# Substitutions in a minibinder for a putative tRNA methyltransferase

The target is a bacterial putative tRNA (cytidine(34)-2'-O)-methyltransferase.

Target sequence: MVHVVLVHPEIAWNTGNVGRTCLAAGARLHVVRPLGFSLDEASLRRAGLDYWEHVSPVVWPSWEVLEPRLGEMGEPCFFSAEAQRDLWDVTFPPRVAFVFGRESTGLPESVRMRFRERLVRIPMAPGPVRSLNLSTAVAIVLFEVLRQHRHRSDLFG

Starting binder: MDEVEEQFLRLVDAVSPDGPSAVHDVLLYFLMKGDPEIAVLLMRHVRRRNGDEYLSPEELERFARRYAEVGGLDVDDVRRLVARLAR

Predicted starting complex, target first:
């Protein structure tokens, strides 16, 4: 089972898009408060309402509540543009928790420092392009783990 | 088509509503990684599903040439990828 954790996501559209991608991949979505938006149905309808009732994300009141539970999800892996290890150089076990930060500033500094040996970078083409969109970053990671793992027939339901 | 390919196609269909820019980033990742076969599979599927204009061959060739120049990819491999997508 693959888990996706969004820490303090700021934009409802991105979280909705992540939810759709998680549903397609058979991944479990977690969100960690505070959020930059309401989880009410109307706010999420614009990004993927048809899927949201099936996504059923786990909502955590804080990082401090979620952190001791990471081991239950699987091996944690934290994504940061500042990391030295590239995504395609990391081998993922069958049970993993992929942790992503907020759109504006990424993972909280305290989290990056505590888990710095578990930080991974998503390689990007050189150029003037800023960081990847959050929902795109999650999609790329899910594509990579699918590539590394054998077929998961449960993804088709 | 094998089950892994079907999973890739489902996943890219979940991404494509985000727009062509999101799909381009996924394709670029696999091209930079050196897995052009996955990128070809995804490109063909997205074009069949959304129409040729969604990922035009010209736009993909432009991206592919840039990657060959800056990413260290074999230019001929990239051109073969684009040619396969155009046909």
């Amino acid at each position: 089972m693959v888990h996706v954790v969004l820490v303090h996501p700021e934009i409802a559209w991105n979280t909705g898009n992540v939810g759709r991608t998680c549903l397609a991949a058979g991944a479990r979505l977690h969100v960690v408060r505070p959020l930059g938006f309401s989880l009410d149905e109307a706010s999420l309808r614009r990004a993927g309402l048809d899927y949201w009732e099936h996504v059923s994300p786990v909502v955590w009141p804080s990082w401090e509540v979620l952190e001791p539970r990471l081991g239950e999800m699987g091996e944690p892996c934290f994504f940061s543009a500042e990391a030295q290890r590239d995504l395609w150089d990391v081998t993922f076990p069958p049970r993993v928790a992929f942790v992503f930060g907020r759109e504006s500033t990424g993972l909280p500094e305290s989290v990056r420092m505590r888990f710095r040996e578990r930080l991974v970078r998503i390689p990007m083409a050189p150029g003037p392009v800023r960081s990847l969109n959050l929902s795109t970053a999650v999609a790329i990671v899910l594509f990579e783990v699918l590539r590394q793992h054998r077929h998961r027939s449960d993804l088709f339901g | 088509m094998d089950e892994v390919e079907e999973q890739f196609l489902r996943l890219v269909d979940a991404v494509s509503p985000d727009g062509p820019s999101a799909v381009h980033d996924v394709l670029l990742y696999f091209l930079m990684k050196g897995d052009p076969e996955i990128a070809v599979l995804l490109m063909r599927h997205v074009r069949r599903r959304n129409g040729d204009e969604y990922l035009s061959p010209e736009e993909l060739e432009r991206f592919a040439r840039r990657y060959a120049e800056v990413g260290g990819l074999d230019v001929d491999d990239v051109r073969r990828l684009v040619a396969r997508l155009a046909r």

All structures and binding outcomes here are computed predictions, with no measurements behind them.

## Q7Y and L42A

Do Q7Y and L42A affect predicted binding at all?

Prediction: Yes, they weaken it greatly. Binder Q7 originally rests against target L146, and binder L42 against target F143. The variant cannot be placed reliably, so added bulk at 7 and lost hydrophobic packing at 42 are only possible causes. The starting design remains the reference, the best so far, on which each new variant is built.

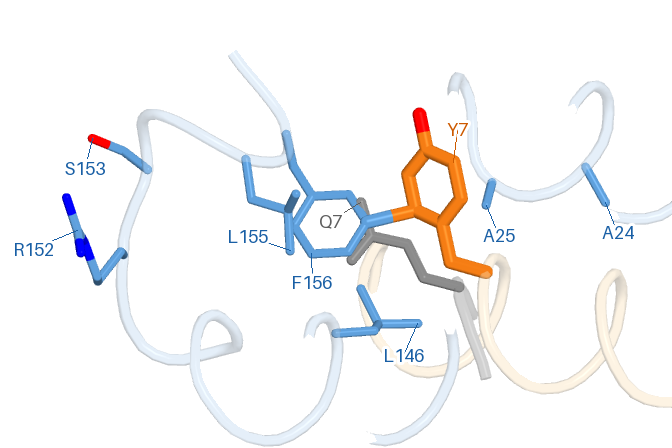
Q7Y with target A24, A25 and L146, showing the old side chain in gray, the new in orange and target residues in blue. Here and below, any dashes link polar atoms that lie close in one sampled model; a bond that most other predictions lack is treated as absent in the text.

## V70R

Is the V70R variant expected to bind at least as well as the reference?

Prediction: Yes, better, and it becomes the reference. Both valine and arginine at this helix 4 position touch target loop residue P126, so the contacts leave the gain unexplained.

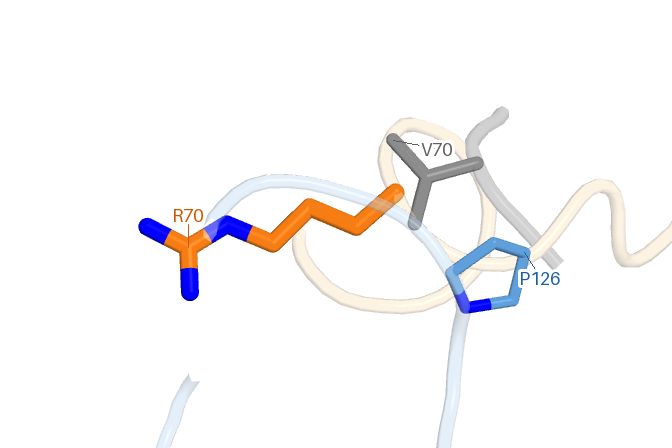
V70R with target P126, the old binder overlaid on the new pose.

## V15T

Does V15T weaken modelled binding?

Prediction: Yes, by a wide margin, so valine stays. Binder V15, in helix 1, grazes target T21, A139 and F143, while threonine settles against A139. The two are similar in size, suggesting that a hydroxyl is costly in this mostly nonpolar spot.

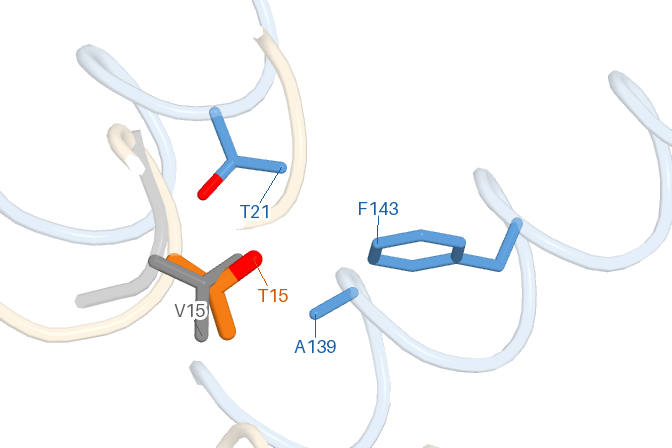
V15T with target T21, A139 and F143.

## F8L and D25Q

Do F8L and D25Q change predicted binding?

Prediction: Yes, it becomes much weaker, and the pair is dropped. Leucine at binder position 8 keeps target F143 and L146 but loses R147, and glutamine at 25 keeps target L132 but loses T136. Reduced packing may outweigh a new hydrogen bond from binder K33 to the backbone of target W88.

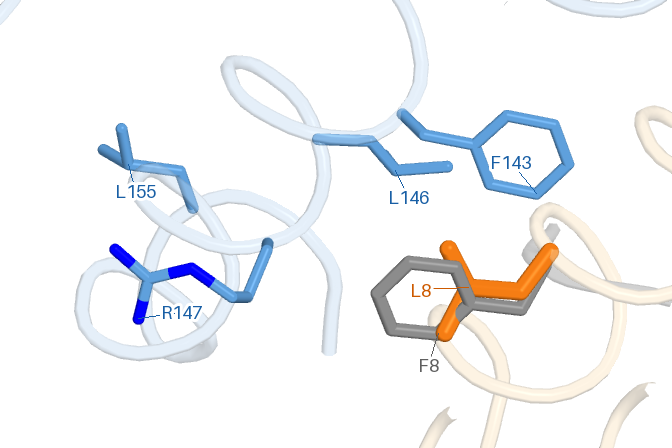
F8L with target F143, L146 and R147.

## D25Q and K33V

Does a variant with D25Q and K33V at least match the reference's computed binding?

Prediction: Yes, it surpasses it, and both carry forward. In helix 2, binder position 25 still touches target L132 and T136, and position 33 still touches target W88 and R147. Valine removes a positive charge beside that arginine, plausibly easing repulsion, though neither substitution is tested alone.

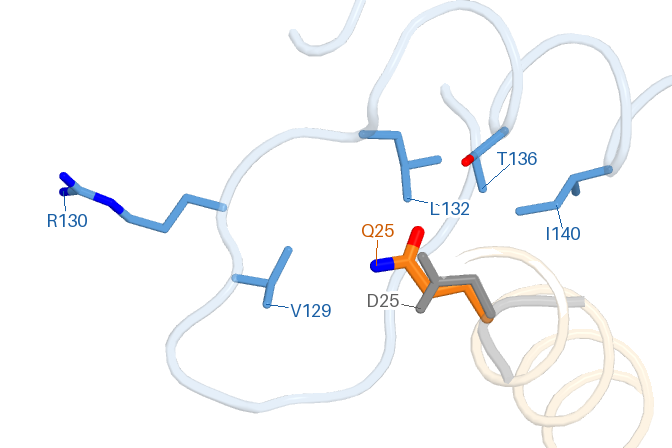
D25Q with target V129, L132 and T136.

## L11A and L42F

Are L11A and L42F expected to make a weaker binder?

Prediction: Yes, far weaker, and the reference stands. Binder L11 normally meets target A25, L142 and F143, and binder L42 also meets F143. No dependable complex emerges for the variant. Alanine may leave a hydrophobic gap, but its effect cannot be separated from the added ring's.

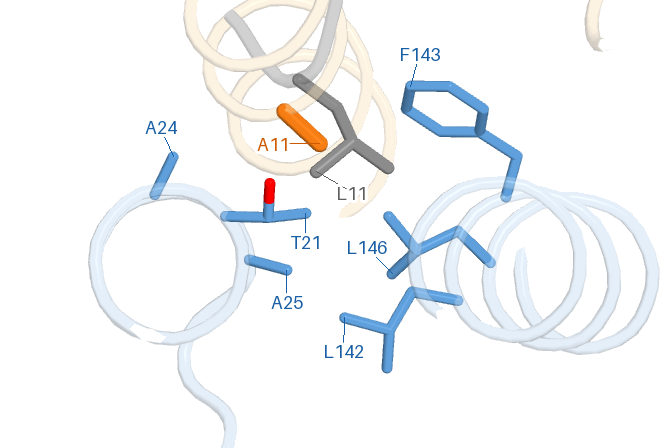
L11A with target A25, L142 and F143.

## R10Y and A14V

Do R10Y and A14V do anything to modelled binding?

Prediction: Yes, they weaken it sharply and are discarded. In the reference, binder R10 brushes target A24, while binder A14 lies against target R20 and hydrogen-bonds to it through the backbone. Branched valine or a tyrosine ring might crowd this approach, although the variant's placement is uncertain.

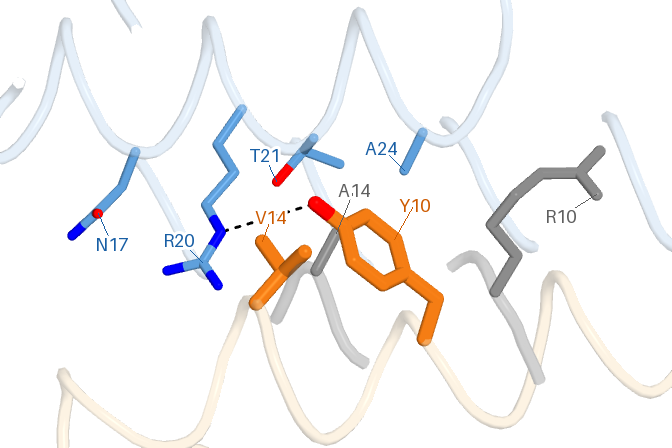
A14V and R10Y with target R20, T21 and A24.

## V12I and F30P

With the reference's predicted affinity as the bar, does a variant with V12I and F30P clear it?

Prediction: No, it falls far short, and neither is kept. Binder V12 and F30 both press on target F143, whereas the variant has no trustworthy placement. Proline removes an aromatic ring and a backbone hydrogen-bond donor, so it may disrupt both the packing and helix 2.

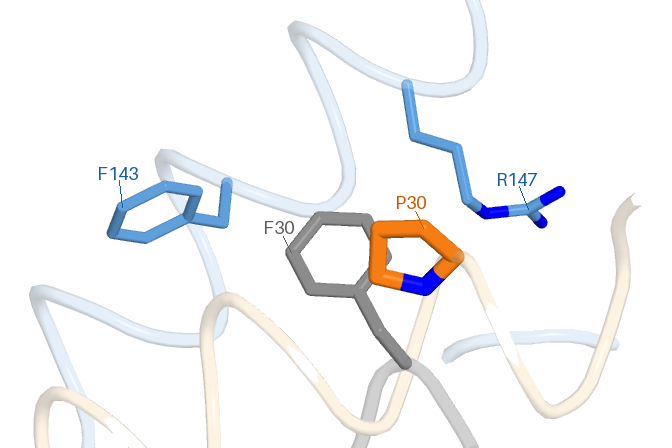
F30P with target F143 and R147, the variant overlaid on the earlier pose.

## D18E and L42F

Do D18E and L42F weaken computed binding?

Prediction: No, they strengthen it, and both join the reference. Glutamate at binder position 18 keeps the contact with target N17 and the hydrogen bond to S135, but loses the salt bridge to R20. Phenylalanine at 42 meets target F143, as leucine does, perhaps with better aromatic packing. Binder V4, R10 and A14 gain contacts with target L146, A24 and T21 respectively, while binder F8 and P17 lose target R147 and R20. Since L42F is tolerated here, L11A is the likelier liability in their earlier pairing.

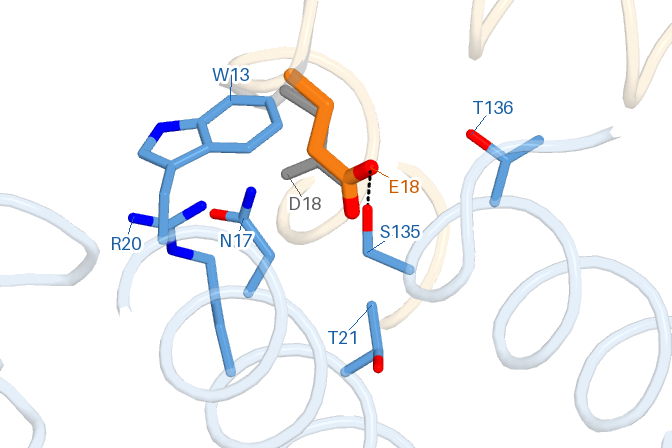
D18E with target N17, R20 and S135.

## E5D, Q7R and I38T

Do E5D, Q7R and I38T alter predicted binding?

Prediction: Yes, they weaken it greatly, and none is retained. The binder shifts, with position 7 losing target L146 and position 38 losing target R147 and R150. Position 5, previously without a steady partner, now touches target I11 and hydrogen-bonds to N14 and N133. These bonds apparently cannot replace the lost packing, which extends to binder V4 and V15.

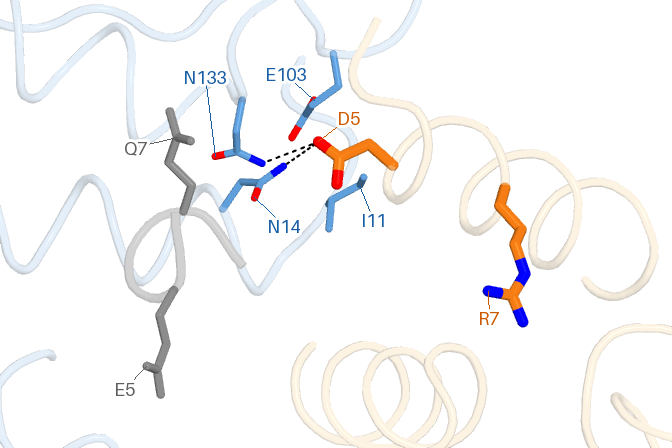
Q7R and E5D with target I11, N14 and N133, the old binder overlaid on the new pose.

## M32L and I38T

Is a variant with M32L and I38T expected to bind at least as well as the reference?

Prediction: No, it falls short and is set aside. Leucine at binder position 32 keeps target W88 and A125 but loses M124. Threonine at 38 only skims target R147 and R150, which isoleucine lies against. Both replacements may lack the necessary nonpolar reach.

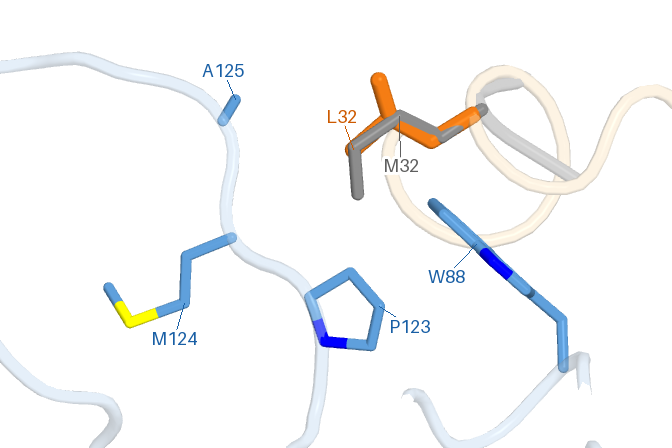
M32L with target W88, M124 and A125.

## F8Y, R66F and Y67M

Do F8Y, R66F and Y67M lower modelled affinity?

Prediction: Yes, steeply, so the reference holds. There, binder F8 contacts target F143, binder R66 grazes target P128, and binder Y67 lies along the target loop from A125 to P128. Burying a hydroxyl at 8 or losing the ring at 67 could hurt, but there is no reliable variant complex to check.

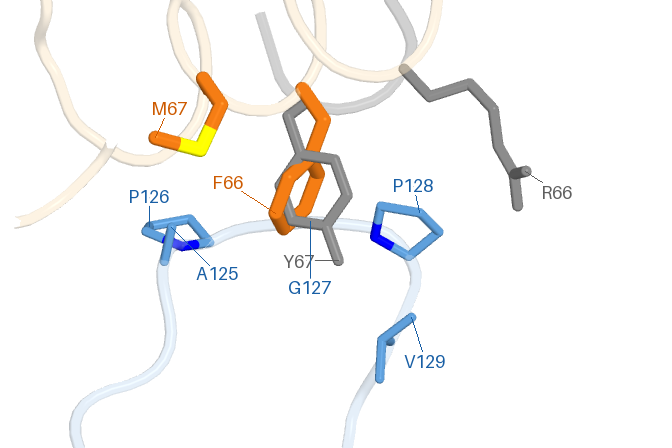
Y67M and R66F with target A125 to V129, the variant overlaid on the earlier pose.

## V4I, M43I and L73I

Do V4I, M43I and L73I make any difference to computed binding?

Prediction: Yes, they strengthen it, giving a new reference. Isoleucine at binder position 4 keeps valine's contacts with target L146, H149 and R150. Binder E5 gains a salt bridge to target R150, while binder R70 loses target P128. Positions 43 and 73 have no lasting target contact before or after, so any contribution from them is probably indirect.

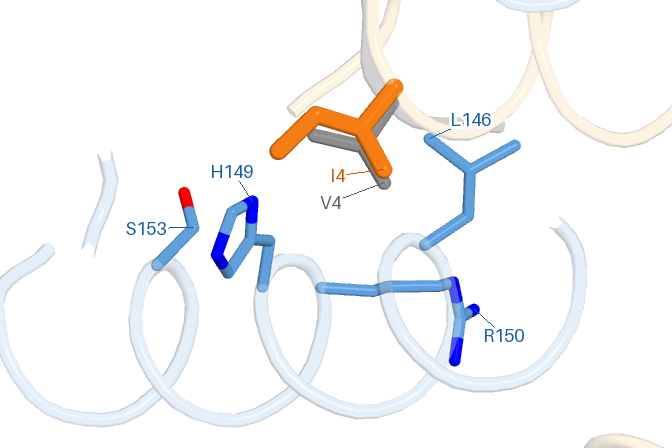
V4I with target L146, H149 and R150.

## V12I and M32L

Does a variant with V12I and M32L reach the reference's predicted affinity?

Prediction: No, it falls below it and is dropped. Binder position 12 still meets target F143, and 32 still meets target W88, M124 and A125, so local contacts do not explain the decline. Elsewhere, binder E5 loses its salt bridge to target R150, and binder Q7 loses target A25.

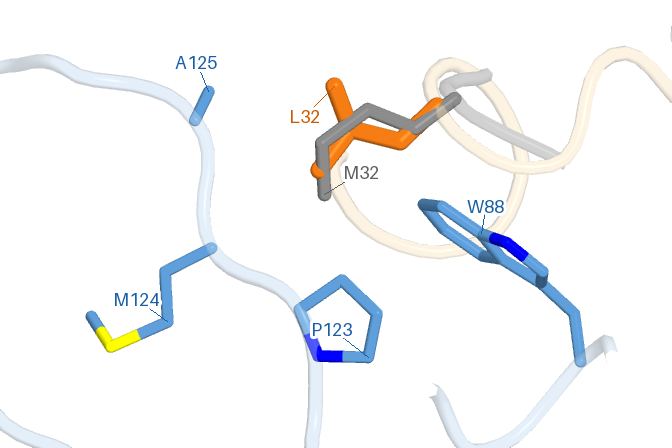
M32L with target W88, P123, M124 and A125.

## M1N and F8S

Are M1N and F8S expected to weaken binding?

Prediction: Yes, severely, and neither carries forward. Binder position 1 has no steady partner either way. Small, polar serine at 8 scarcely reaches target F143 and L146, which phenylalanine covers, and this probably drives the loss. New polar links, from binder E3 to target S153 and binder D35 to target R150, do not appear to compensate.

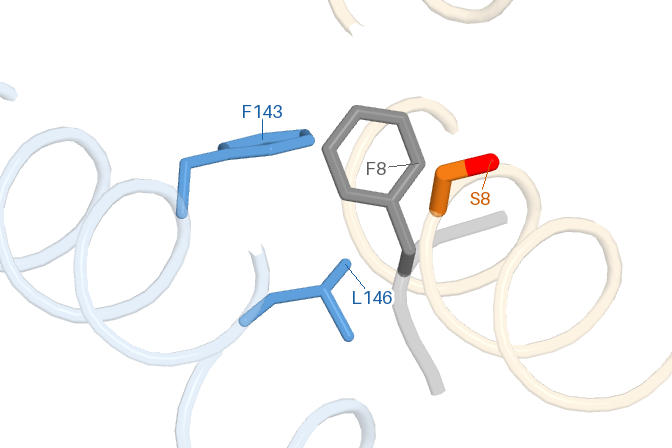
F8S with target F143 and L146.

## F8L, L11A and P17A

Do F8L, L11A and P17A affect modelled binding?

Prediction: Yes, they weaken it, leaving the reference unchanged. Binder position 8 retains target F143 and L146, and 17 retains target R20. Alanine at 11 keeps target F143 but loses T21 and L142, suggesting that it is too short for this hydrophobic patch. Binder Y67 also loses target P126.

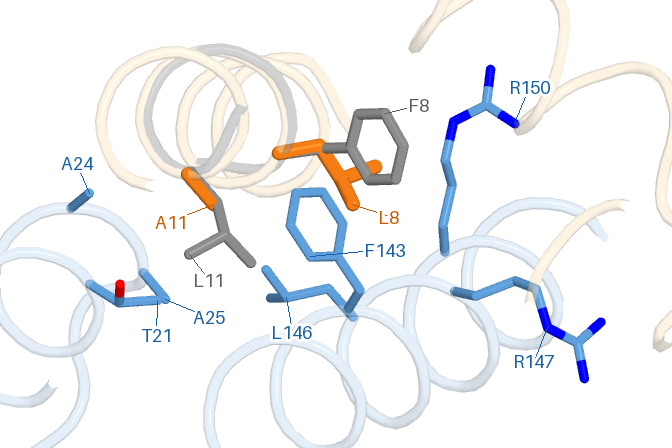
L11A and F8L with target T21, F143 and L146.

## What this target wants from a binder

The best design overall carries V4I, D18E, D25Q, K33V, L42F, M43I, V70R and L73I. It is predicted to bind far better than the start, with a confidently modelled interface.

Final binder: MDEIEEQFLRLVDAVSPEGPSAVHQVLLYFLMVGDPEIAVLFIRHVRRRNGDEYLSPEELERFARRYAERGGIDVDDVRRLVARLAR

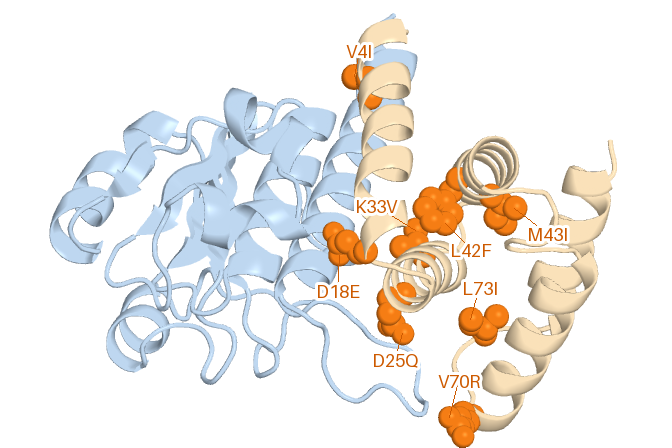
The final complex, with the target pale blue, the binder pale orange and side chains that differ from the start as orange spheres.

The predictions favor hydrophobic cover for target F143, supplied by binder F8, L11, V12, V15, V26, F30 and F42, with binder I4 and Q7 against nearby target L146. Around target W88, they favor binder Y29, which also hydrogen-bonds to target E144, flexible methionine at 32 and an uncharged residue at 33. Binder I38 adds nonpolar packing against target R147, while binder Y67 and R70 lie along the target loop around P126. Acidic side chains suit the polar surroundings: binder E5, E18 and D35 pair with target R150, S135 and R147 respectively.

The predictions disfavor polar threonine at binder position 15. With less certainty, because these substitutions come in combinations, they also argue against replacing binder F8, M32 or Y67, shrinking L11 or I38, adding bulk at 7 or 14, and putting proline at 30.